The binder, a nanobody, covers a patch of helices and loops on acyl carrier protein from Rhizosolenia, where leucine, valine, isoleucine and methionine side chains lie among many acidic ones. Every structure and binding verdict here comes from computation, and none from experiment.

Target sequence: MNESEIFEKVKKEICIQLPLNDPSKITRNSDYLNDLGADSLDVIELVMKFEYEFNMEINDRAASKIETVQDTIDYILKFQNKEILY

Starting binder: QVQLVESGGGLVQTGDSLRLSCAASGRTDNIDLMGWFRQAPGKERELVAAILVVDGRTYYADFAKGRFTISRDNAKNMLYLRMSSLKPEDTAVYYCAAVVKVVVDGRKKLYYYWGQGTQVTVSS

Modelled complex:
């Protein structure tokens, strides 16, 4: 799955979790808390949804480093590269 | 800086109930959310339940819905997880967690704090 496909899937999950009326406002640099209006519970639920959607595990240290949409994309790409090596 | 200490774990049988407790101390006034996570051998830590401090909204993982109840006593800085209808697949170390939200240079940032964990073992 390429980065653009990952971004579209991530954006879709964000729109489901957060009541955003305009998905075009979601950019790779959008910060969940500061730009998208997420609260602490929203961030936790989003991380759990990403784990399910991309069939991956996001440990607690990685979760604490995810602040923007690009952070999410970067982590998913890193995980998928490890899966290719196996 | 927040310190979390779990208790109430143990060995129980399938179908039993158990209540976990977590005592929070230190700088607890900035806690935004508290939750329970669990980790079975060879698996990553997974969310069980969480409660938002400001309004008491709760989240439950699918496996916990209908069987587990999270609650918080603000006056005592205590977090609870009541577990019922326990199954062998619930066997794990259960961790209390607290999320602190602070503002740094006008931007919100989250910090995560963890307890040492309490073992729950459910025999068949």
């Amino acid at each position: 799955m390429n980065e653009s496909e990952i971004f579209e899937k991530v954006k879709k999950e964000i729109c489901i979790q957060l009541p955003l009326n305009d998905p075009s406002k979601i950019t790779r640099n959008s910060d969940y808390l500061n730009d998208l209006g997420a609260d602490s519970l929203d961030v936790i639920e989003l991380v759990m949804k990403f784990e399910y959607e991309f069939n991956m595990e996001i440990n607690d240290r990685a979760a604490s480093k995810i602040e923007t949409v690009q952070d999410t994309i970067d982590y998913i790409l890193k995980f998928q590269n490890k899966e290719i090596l196996y | 800086q927040v310190q979390l200490v779990e208790s109430g774990g143990g060995l129980v049988q399938t179908g039993d109930s158990l209540r976990l407790s977590c005592a929070a101390s230190g700088r607890t006034d900035n806690i935004d959310l508290m939750g329970w996570f669990r980790q079975a051998p060879g698996k990553e830590r997974e969310l069980v339940a969480a409660i938002l401090v400001v309004d008491g909204r709760t989240y439950y993982a699918d496996f916990a819905k209908g069987r587990f109840t999270i609650s918080r006593d603000n006056a005592k800085n205590m977090l609870y997880l009541r577990m019922s209808s326990l199954k062998p697949e619930d066997t794990a170390v259960y961790y209390c967690a607290a999320v602190v939200k602070v503002v740094v240079d006008g931007r919100k940032k989250l910090y995560y704090y963890w307890g040492q964990g309490t073992q729950v073992t459910v025999s068949s």

Residues are numbered sequentially along each chain, without an antibody numbering scheme. Each step makes replacements in the parent sequence, meaning the best binder so far. CDR1, CDR2 and CDR3 are the binder's variable loops.

Problem 1. In CDR2, Ala50 grazes target Leu41 and Arg57 forms a salt bridge with target Asp39, while Tyr112 in CDR3 rests against target Ser64. Summarise the binding consequence of A50L+R57Y+Y112K.

Solution. Reduced binding is predicted, and the parent sequence stays. The variant cannot be placed reliably on the target. Losing the salt bridge may contribute, but the replacements cannot be judged separately.

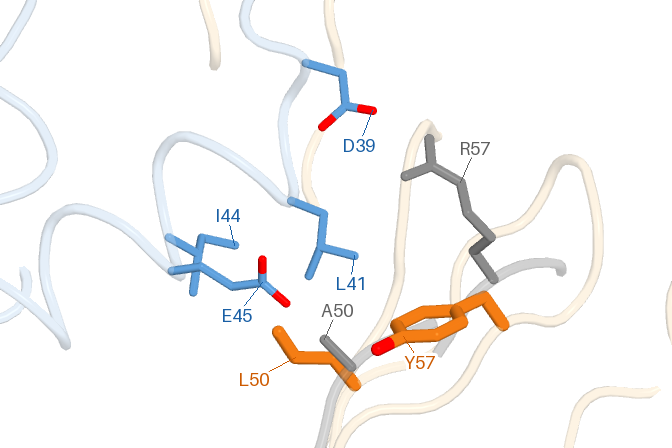
R57Y and A50L near target Asp39, Leu41, Ile44 and Glu45, with old side chains gray, new ones orange and target residues blue. Only one of the repeated predictions is pictured each time, with dashes for its possible hydrogen bonds; the text counts only contacts that most of the models share.

Problem 2. Tyr59 in CDR2 lies against target Leu41 and Glu45. How is binding affected by Y59F?

Solution. Hardly at all, by prediction, and the replacement is not kept. Phe59 meets target Glu45 and Met48, while binder Leu47 leaves target Ile44. The tyrosine hydroxyl appears dispensable.

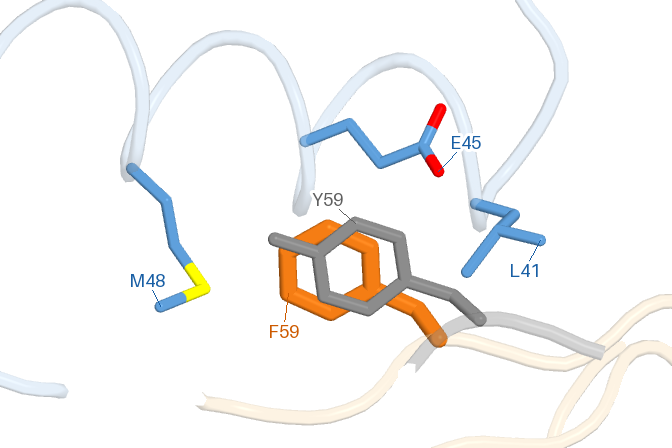
Y59F with target Leu41, Glu45 and Met48.

Problem 3. In CDR1, Asp32 hydrogen-bonds to target Ser40, and binder Leu33 nestles against target Ser40, Leu41 and Ile44. Would D32M+L33E bind any differently from the parent sequence?

Solution. Yes, it is expected to bind far more weakly, and it is discarded. No dependable binding geometry emerges. Methionine cannot reproduce the aspartate's hydrogen bonding, and glutamate brings charge to a nonpolar patch, so either could be responsible.

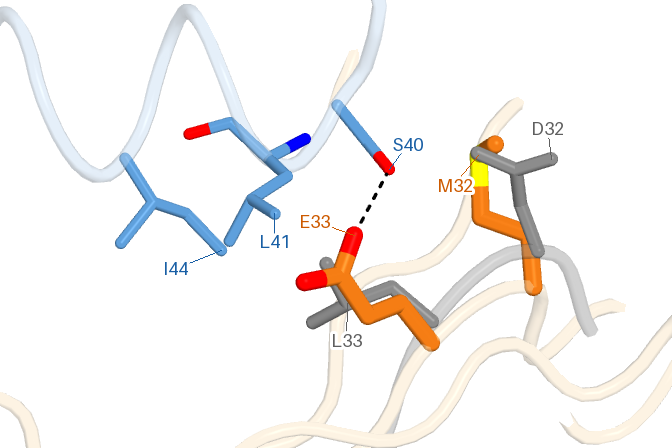
L33E and D32M with target Ser40, Leu41 and Ile44.

Problem 4. Asp55 in CDR2 has no lasting contact with the target, and Tyr112 in CDR3 leans on target Ser64. Predict the effect of D55E+Y112H on complex formation.

Solution. Complex formation is predicted to be favoured, and this becomes the parent sequence. His112 contacts target Val43, Ile44 and Ala63 and makes a backbone hydrogen bond with Ser64. The binder shifts, bringing framework Phe37 onto target Ile44 and Met48, while its Arg45 loses a salt bridge to target Asp60. Glu55 sits near the like charge of target Asp39, so a better fit of the smaller ring at 112 is the likelier benefit, though neither replacement is tested alone.

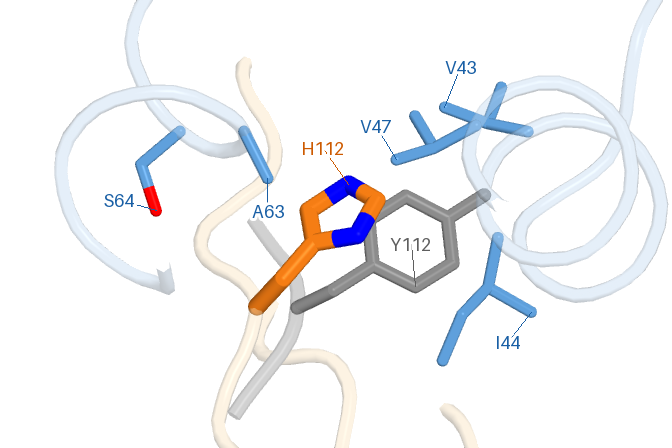
Y112H with target Val43, Ile44, Ala63 and Ser64, the old binder laid onto the new pose.

Problem 5. Ala50 in CDR2 only brushes target Leu41. Does A50W leave the binder's affinity intact?

Solution. No, predicted affinity drops, and the parent sequence stands. Trp50 reaches target Leu41 and Ile44, but the binder moves. Its Arg45 regains target Asp60, while Phe37 leaves target Ile44 and Met48 and Glu44 leaves target Tyr52. In this sequence, accommodating the large ring seems to cost more than it brings.

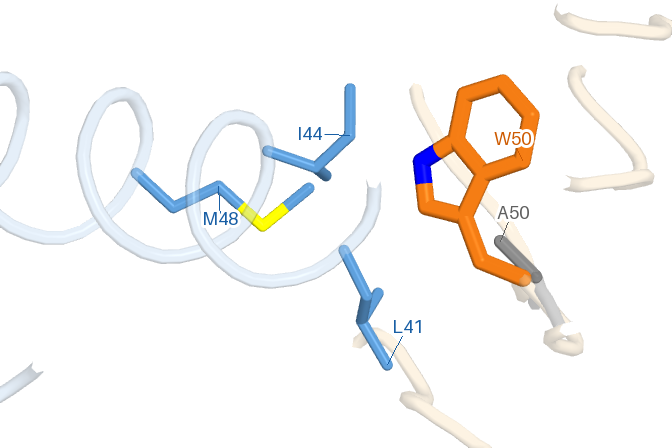
A50W with target Leu41, Ile44 and Met48, the old binder laid onto the new pose.

Problem 6. Val54 in CDR2 makes no consistent contact with the target. What verdict would you give V54A?

Solution. Neutral; computed binding is flat, and valine stays. Ala54 does not engage the target either, which probably explains the indifference.

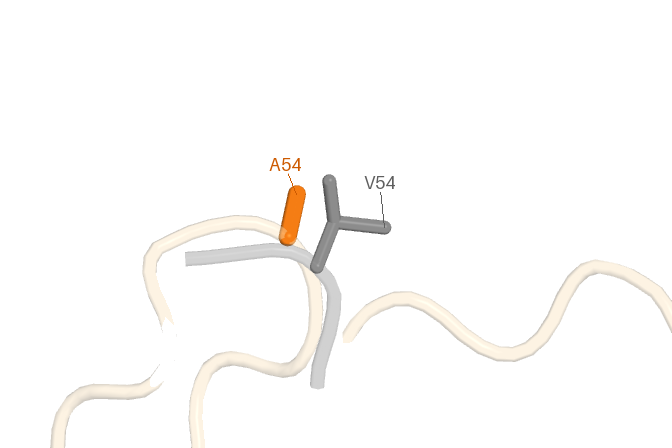
V54A, with no target residue near enough to draw.

Problem 7. Leu52 in CDR2 skims target Asp39, Ser40 and Leu41. In CDR3, Val99 contacts target Ser40 and Ile44, and Lys108 lies along target Leu33 with a backbone hydrogen bond to Asn34. Summarise the binding consequence of L52F+V99N+K108R.

Solution. Enhanced binding is predicted, and all three are carried forward. Phe52 settles against target Asp39 and Leu41. Asn99 and Arg108 retain the old contacts and add hydrogen bonds, to the target's Ser40 backbone and Asn34 respectively. Binder Glu55 also no longer sits near target Asp39. Closer packing and added hydrogen bonding plausibly share the credit.

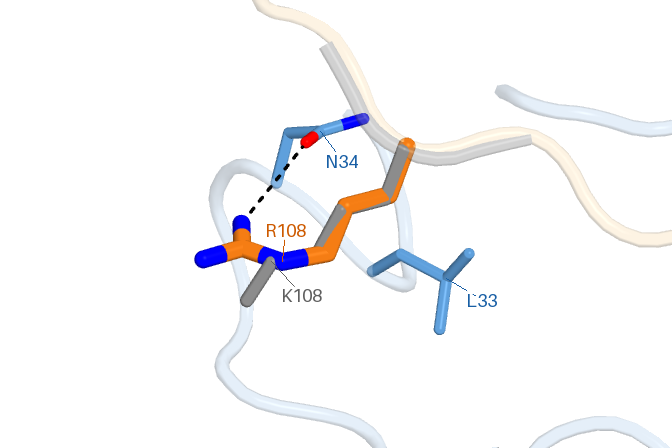
K108R with target Leu33 and Asn34.

Problem 8. Arg57 in CDR2 now has only marginal contact with target Asp39. How is binding affected by R57K?

Solution. Modelled binding is essentially unchanged, and arginine stays. Lys57 keeps the positive charge but finds no steady partner. There is apparently little to lose here in this parent sequence.

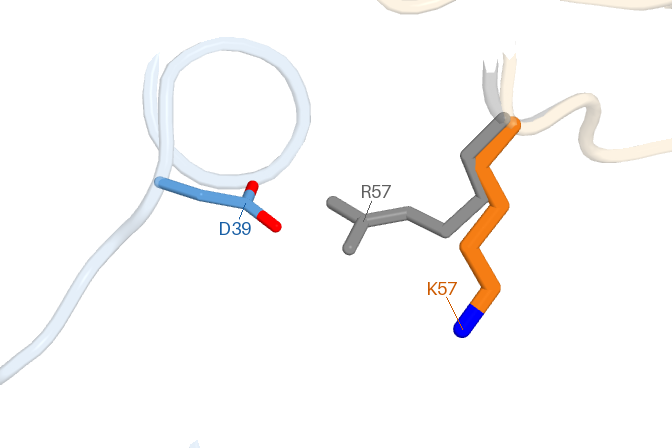
R57K with target Asp39.

Problem 9. In CDR3, Leu110 sits against target Leu33, Ser40 and Val43, while Tyr111 and Tyr113 lightly touch target Ser64 and Asp60 respectively. Would L110F+Y111F+Y113N bind any differently from the parent sequence?

Solution. Yes, far more weakly by prediction, so it is dropped. The modelled complex is too uncertain to supply contacts. Leu110 is the most engaged of the three, making a poor fit of phenylalanine there a reasonable but unproven suspect.

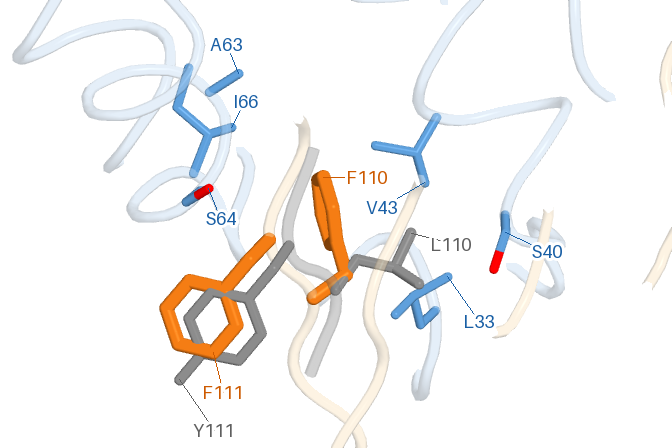
L110F and Y111F with target Leu33, Ser40, Val43 and Ser64.

Problem 10. Ala50 in CDR2 now rests on target Leu41, and Tyr113 in CDR3 grazes target Asp60. Predict the effect of A50G+Y113W on complex formation.

Solution. Complex formation is predicted to be strongly disfavoured, and neither replacement is kept. Gly50 loses hold of the target, Trp113 still only grazes Asp60, and binder Asn99 loses its packing against target Ser40. Removing the methyl group may leave a gap or loosen the backbone, with no evident compensation from tryptophan.

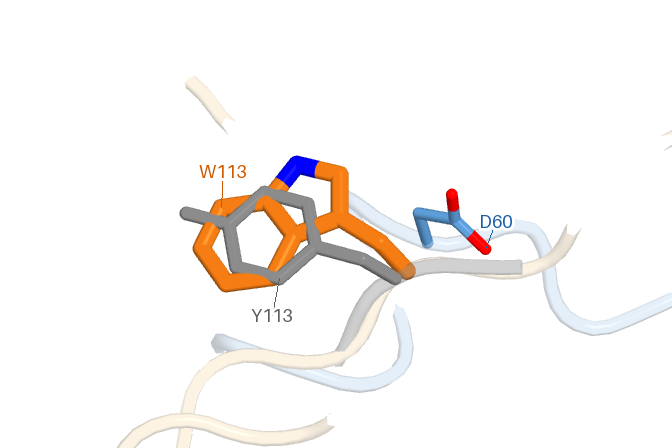
Y113W with target Asp60.

Problem 11. In CDR3, Lys101 just reaches target Ser40, and Tyr111 brushes target Ser64. Does K101Y+Y111A leave affinity intact?

Solution. No, predicted affinity drops sharply, and the parent sequence stays. Tyr101 contacts target Leu33, and Ala111 remains peripheral. Binder Arg108 loses its packing with target Leu33 and a hydrogen bond to Asn34, while framework Trp114 leaves target Met48. The new tyrosine may compete with Arg108 for the same surface.

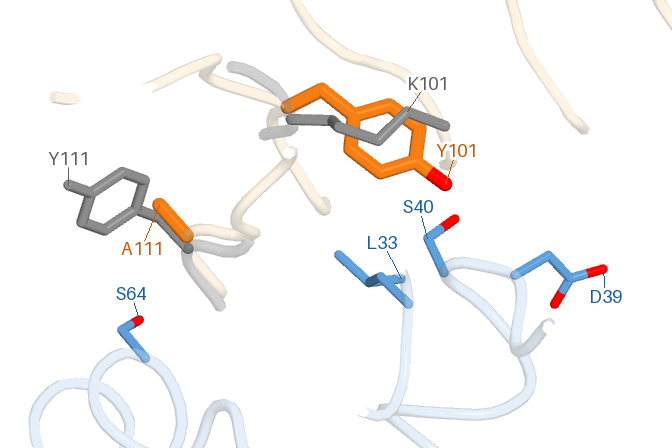
K101Y and Y111A with target Leu33, Asp39, Ser40 and Ser64.

Problem 12. Ala50 in CDR2 still rests on target Leu41. What verdict would you give A50W in the present parent sequence?

Solution. Favourable; predicted binding goes up, and Trp50 is adopted. It again covers target Leu41 and Ile44, this time without shifting the binder. Framework Arg45 gains a salt bridge to target Glu51 and a hydrogen bond to the Ile58 backbone, although some packing is lost, including binder Phe37 against target Ile44. Only L52F+V99N+K108R distinguishes this parent sequence from that of step 5, so those replacements together seem to let the interface accommodate the ring.

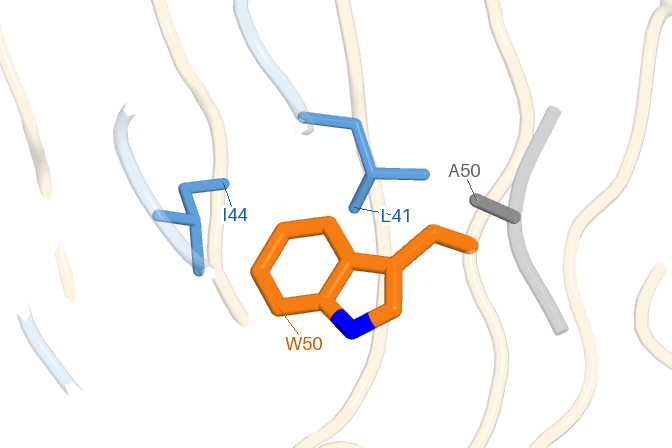
A50W with target Leu41 and Ile44.

Problem 13. Asp32 in CDR1 hydrogen-bonds to target Ser40, and Tyr111 in CDR3 skims target Ser64. Summarise the binding consequence of D32N+Y111G.

Solution. Greatly reduced binding is predicted, and the pair is discarded. Both local contacts survive, but binder His112 loses packing with target Asp60, and Trp114 with target Ile58. Glycine may make this stretch of CDR3 too flexible, though the lost charge at 32 could also matter.

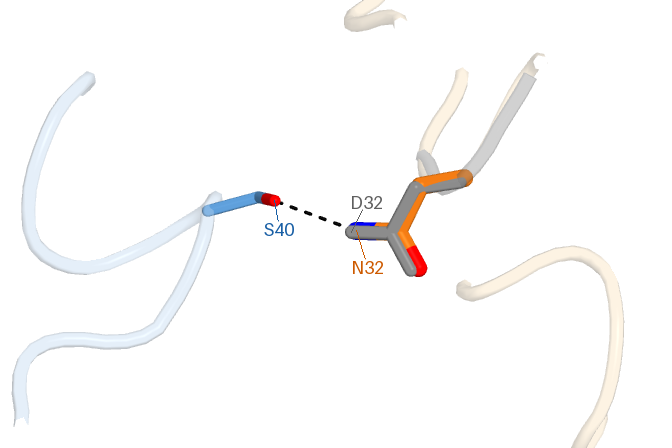
D32N with target Ser40.

Problem 14. Trp50 in CDR2 covers target Leu41 and Ile44. In CDR3, Arg107 forms salt bridges with target Asp31 and Asp35 and touches Asn34, while Leu110 contacts target Leu33, Ser40 and Val43. How is binding affected by W50E+R107N+L110G?

Solution. Very negatively, by prediction, so the parent sequence stands. No trustworthy arrangement of the complex is found. Removing hydrophobic side chains and a complementary charge together probably strips away too much, but their shares are unknown.

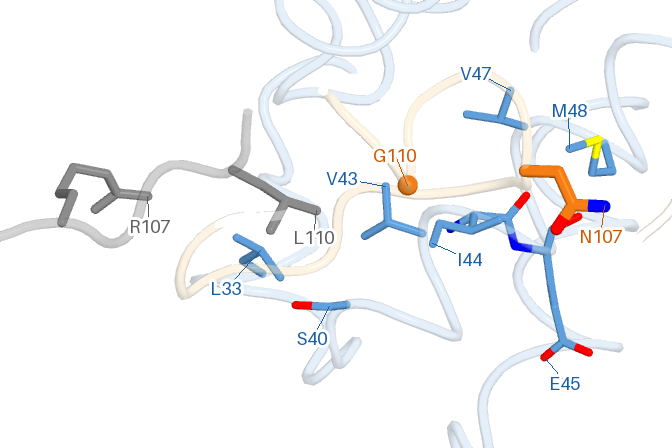
L110G and R107N with target Leu33, Ser40, Val43 and Ile44, the variant laid onto the earlier design's pose.

Problem 15. Lys101 and Tyr111 in CDR3 still make only glancing contact with target Ser40 and Ser64 respectively. Would K101L+Y111S bind any differently from the parent sequence?

Solution. Yes, it is expected to bind more strongly, and both replacements are carried forward. Leu101 just reaches target Leu33, and Ser111 grazes target Ser64. These faint contacts do not explain the gain.

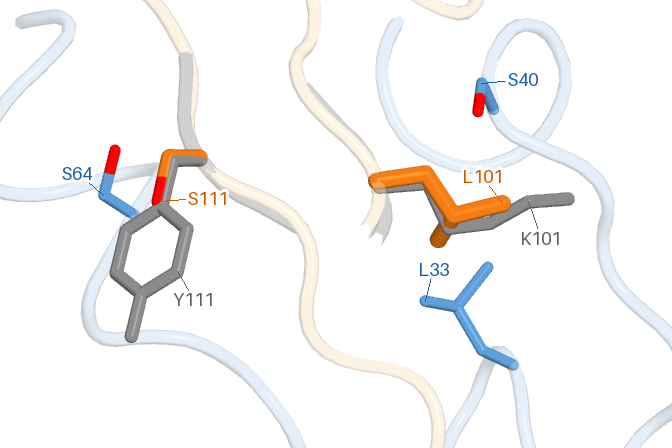
K101L and Y111S with target Leu33, Ser40 and Ser64.

Problem 16. Trp50 in CDR2 lies over target Leu41 and Ile44, and Leu110 in CDR3 over target Ser40 and Val43. Predict the effect of W50Y+L110N on complex formation.

Solution. Complex formation is predicted to be strongly disfavoured, and the variant is dropped. Tyr50 reaches only target Leu41, and Asn110 trades its old partners for target Leu33. Binder Phe37 and Asn99 gain contacts, but Arg45 loses its links to target Glu51 and Ile58. A smaller ring and a polar amide probably cover the hydrophobic helix less well.

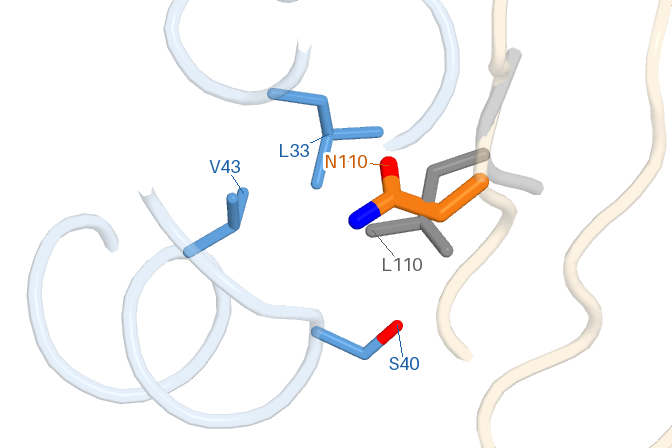
L110N with target Leu33, Ser40 and Val43.

Problem 17. In CDR3, Arg108 lies along target Leu33 and makes backbone-mediated hydrogen bonds with it and Asn34, while Leu110 contacts target Ser40 and Val43. Does R108M+L110I leave affinity intact?

Solution. No, computed affinity falls steeply, and the parent sequence stays. The variant's position on the target is uncertain. Methionine lacks arginine's side-chain hydrogen-bond donors, and isoleucine branches closer to the backbone than leucine, so either might unsettle the loop.

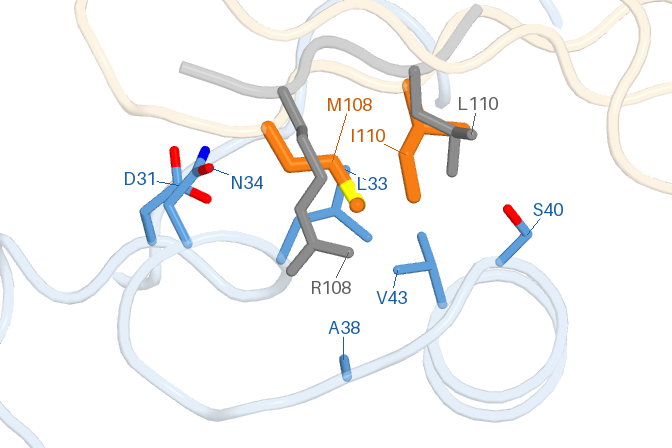
L110I and R108M with target Leu33, Asn34, Ser40 and Val43, the variant laid onto the earlier design's pose.

Problem 18. Phe52 in CDR2 rests against target Asp39 and Leu41. What verdict would you give F52R?

Solution. Unfavourable; predicted binding goes down, and phenylalanine stays. Arg52 forms a salt bridge with target Asp39 and a hydrogen bond to Ser40, but gives up Leu41, and binder Arg57 loses its own bridge to Asp39. The binder seems to swap one salt bridge for another at the cost of hydrophobic contact.

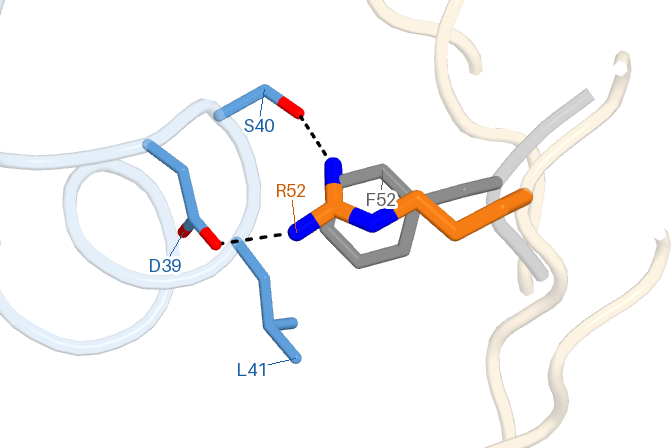
F52R with target Asp39, Ser40 and Leu41.

The best design comes from step 15. It carries A50W+L52F+D55E+V99N+K101L+K108R+Y111S+Y112H, has a confidently modelled interface, and is predicted to bind far better than the starting binder.

Final binder: QVQLVESGGGLVQTGDSLRLSCAASGRTDNIDLMGWFRQAPGKERELVAWIFVVEGRTYYADFAKGRFTISRDNAKNMLYLRMSSLKPEDTAVYYCAANVLVVVDGRRKLSHYWGQGTQVTVSS

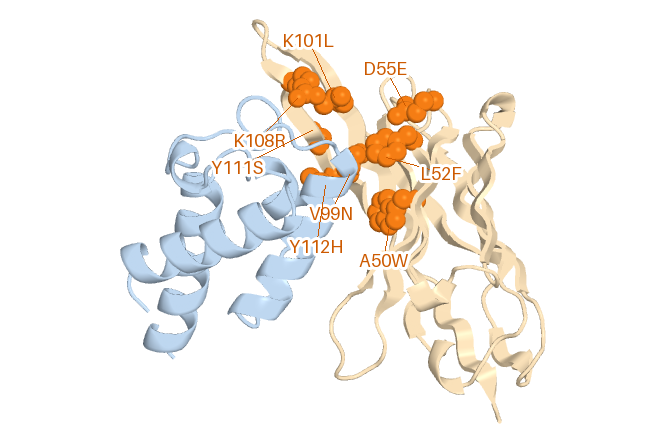
The whole final complex, with the target pale blue, the binder pale orange and side chains that differ from the start as orange spheres.

The predictions favour a binder that covers the target's Leu41, Val43, Ile44 and Met48 with nonpolar side chains. Aromatic rings at binder positions 50 and 52 and leucines at 33 and 110 do this, supported by framework Phe37, Leu47 and Trp114. Bulk depends on context, since Trp50 helps only after other interface positions have changed.

Around that core, they favour polar partners. Binder Asp32 and Asn99 hydrogen-bond to target Ser40, Arg108 to target Leu33 and Asn34, and the compact His112 sits against target Asp60, Ala63 and Ser64. Positive side chains meet the target's acids: Arg45 with Glu51, Arg57 with Asp39, Arg107 with Asp31 and Asp35, and Lys109 with Glu67. Conservative replacements at binder positions 54, 57 and 59 make little predicted difference where tried.

The predictions discourage trading Phe52 for a charge aimed at an acid that is already paired. Every variant that replaces binder Leu110 or Asp32, puts glutamate at 33 or 50, or puts glycine at 50 or 111 also fares far worse. Each of those carries other replacements too, so these are grounds for caution and do not prove any single cause.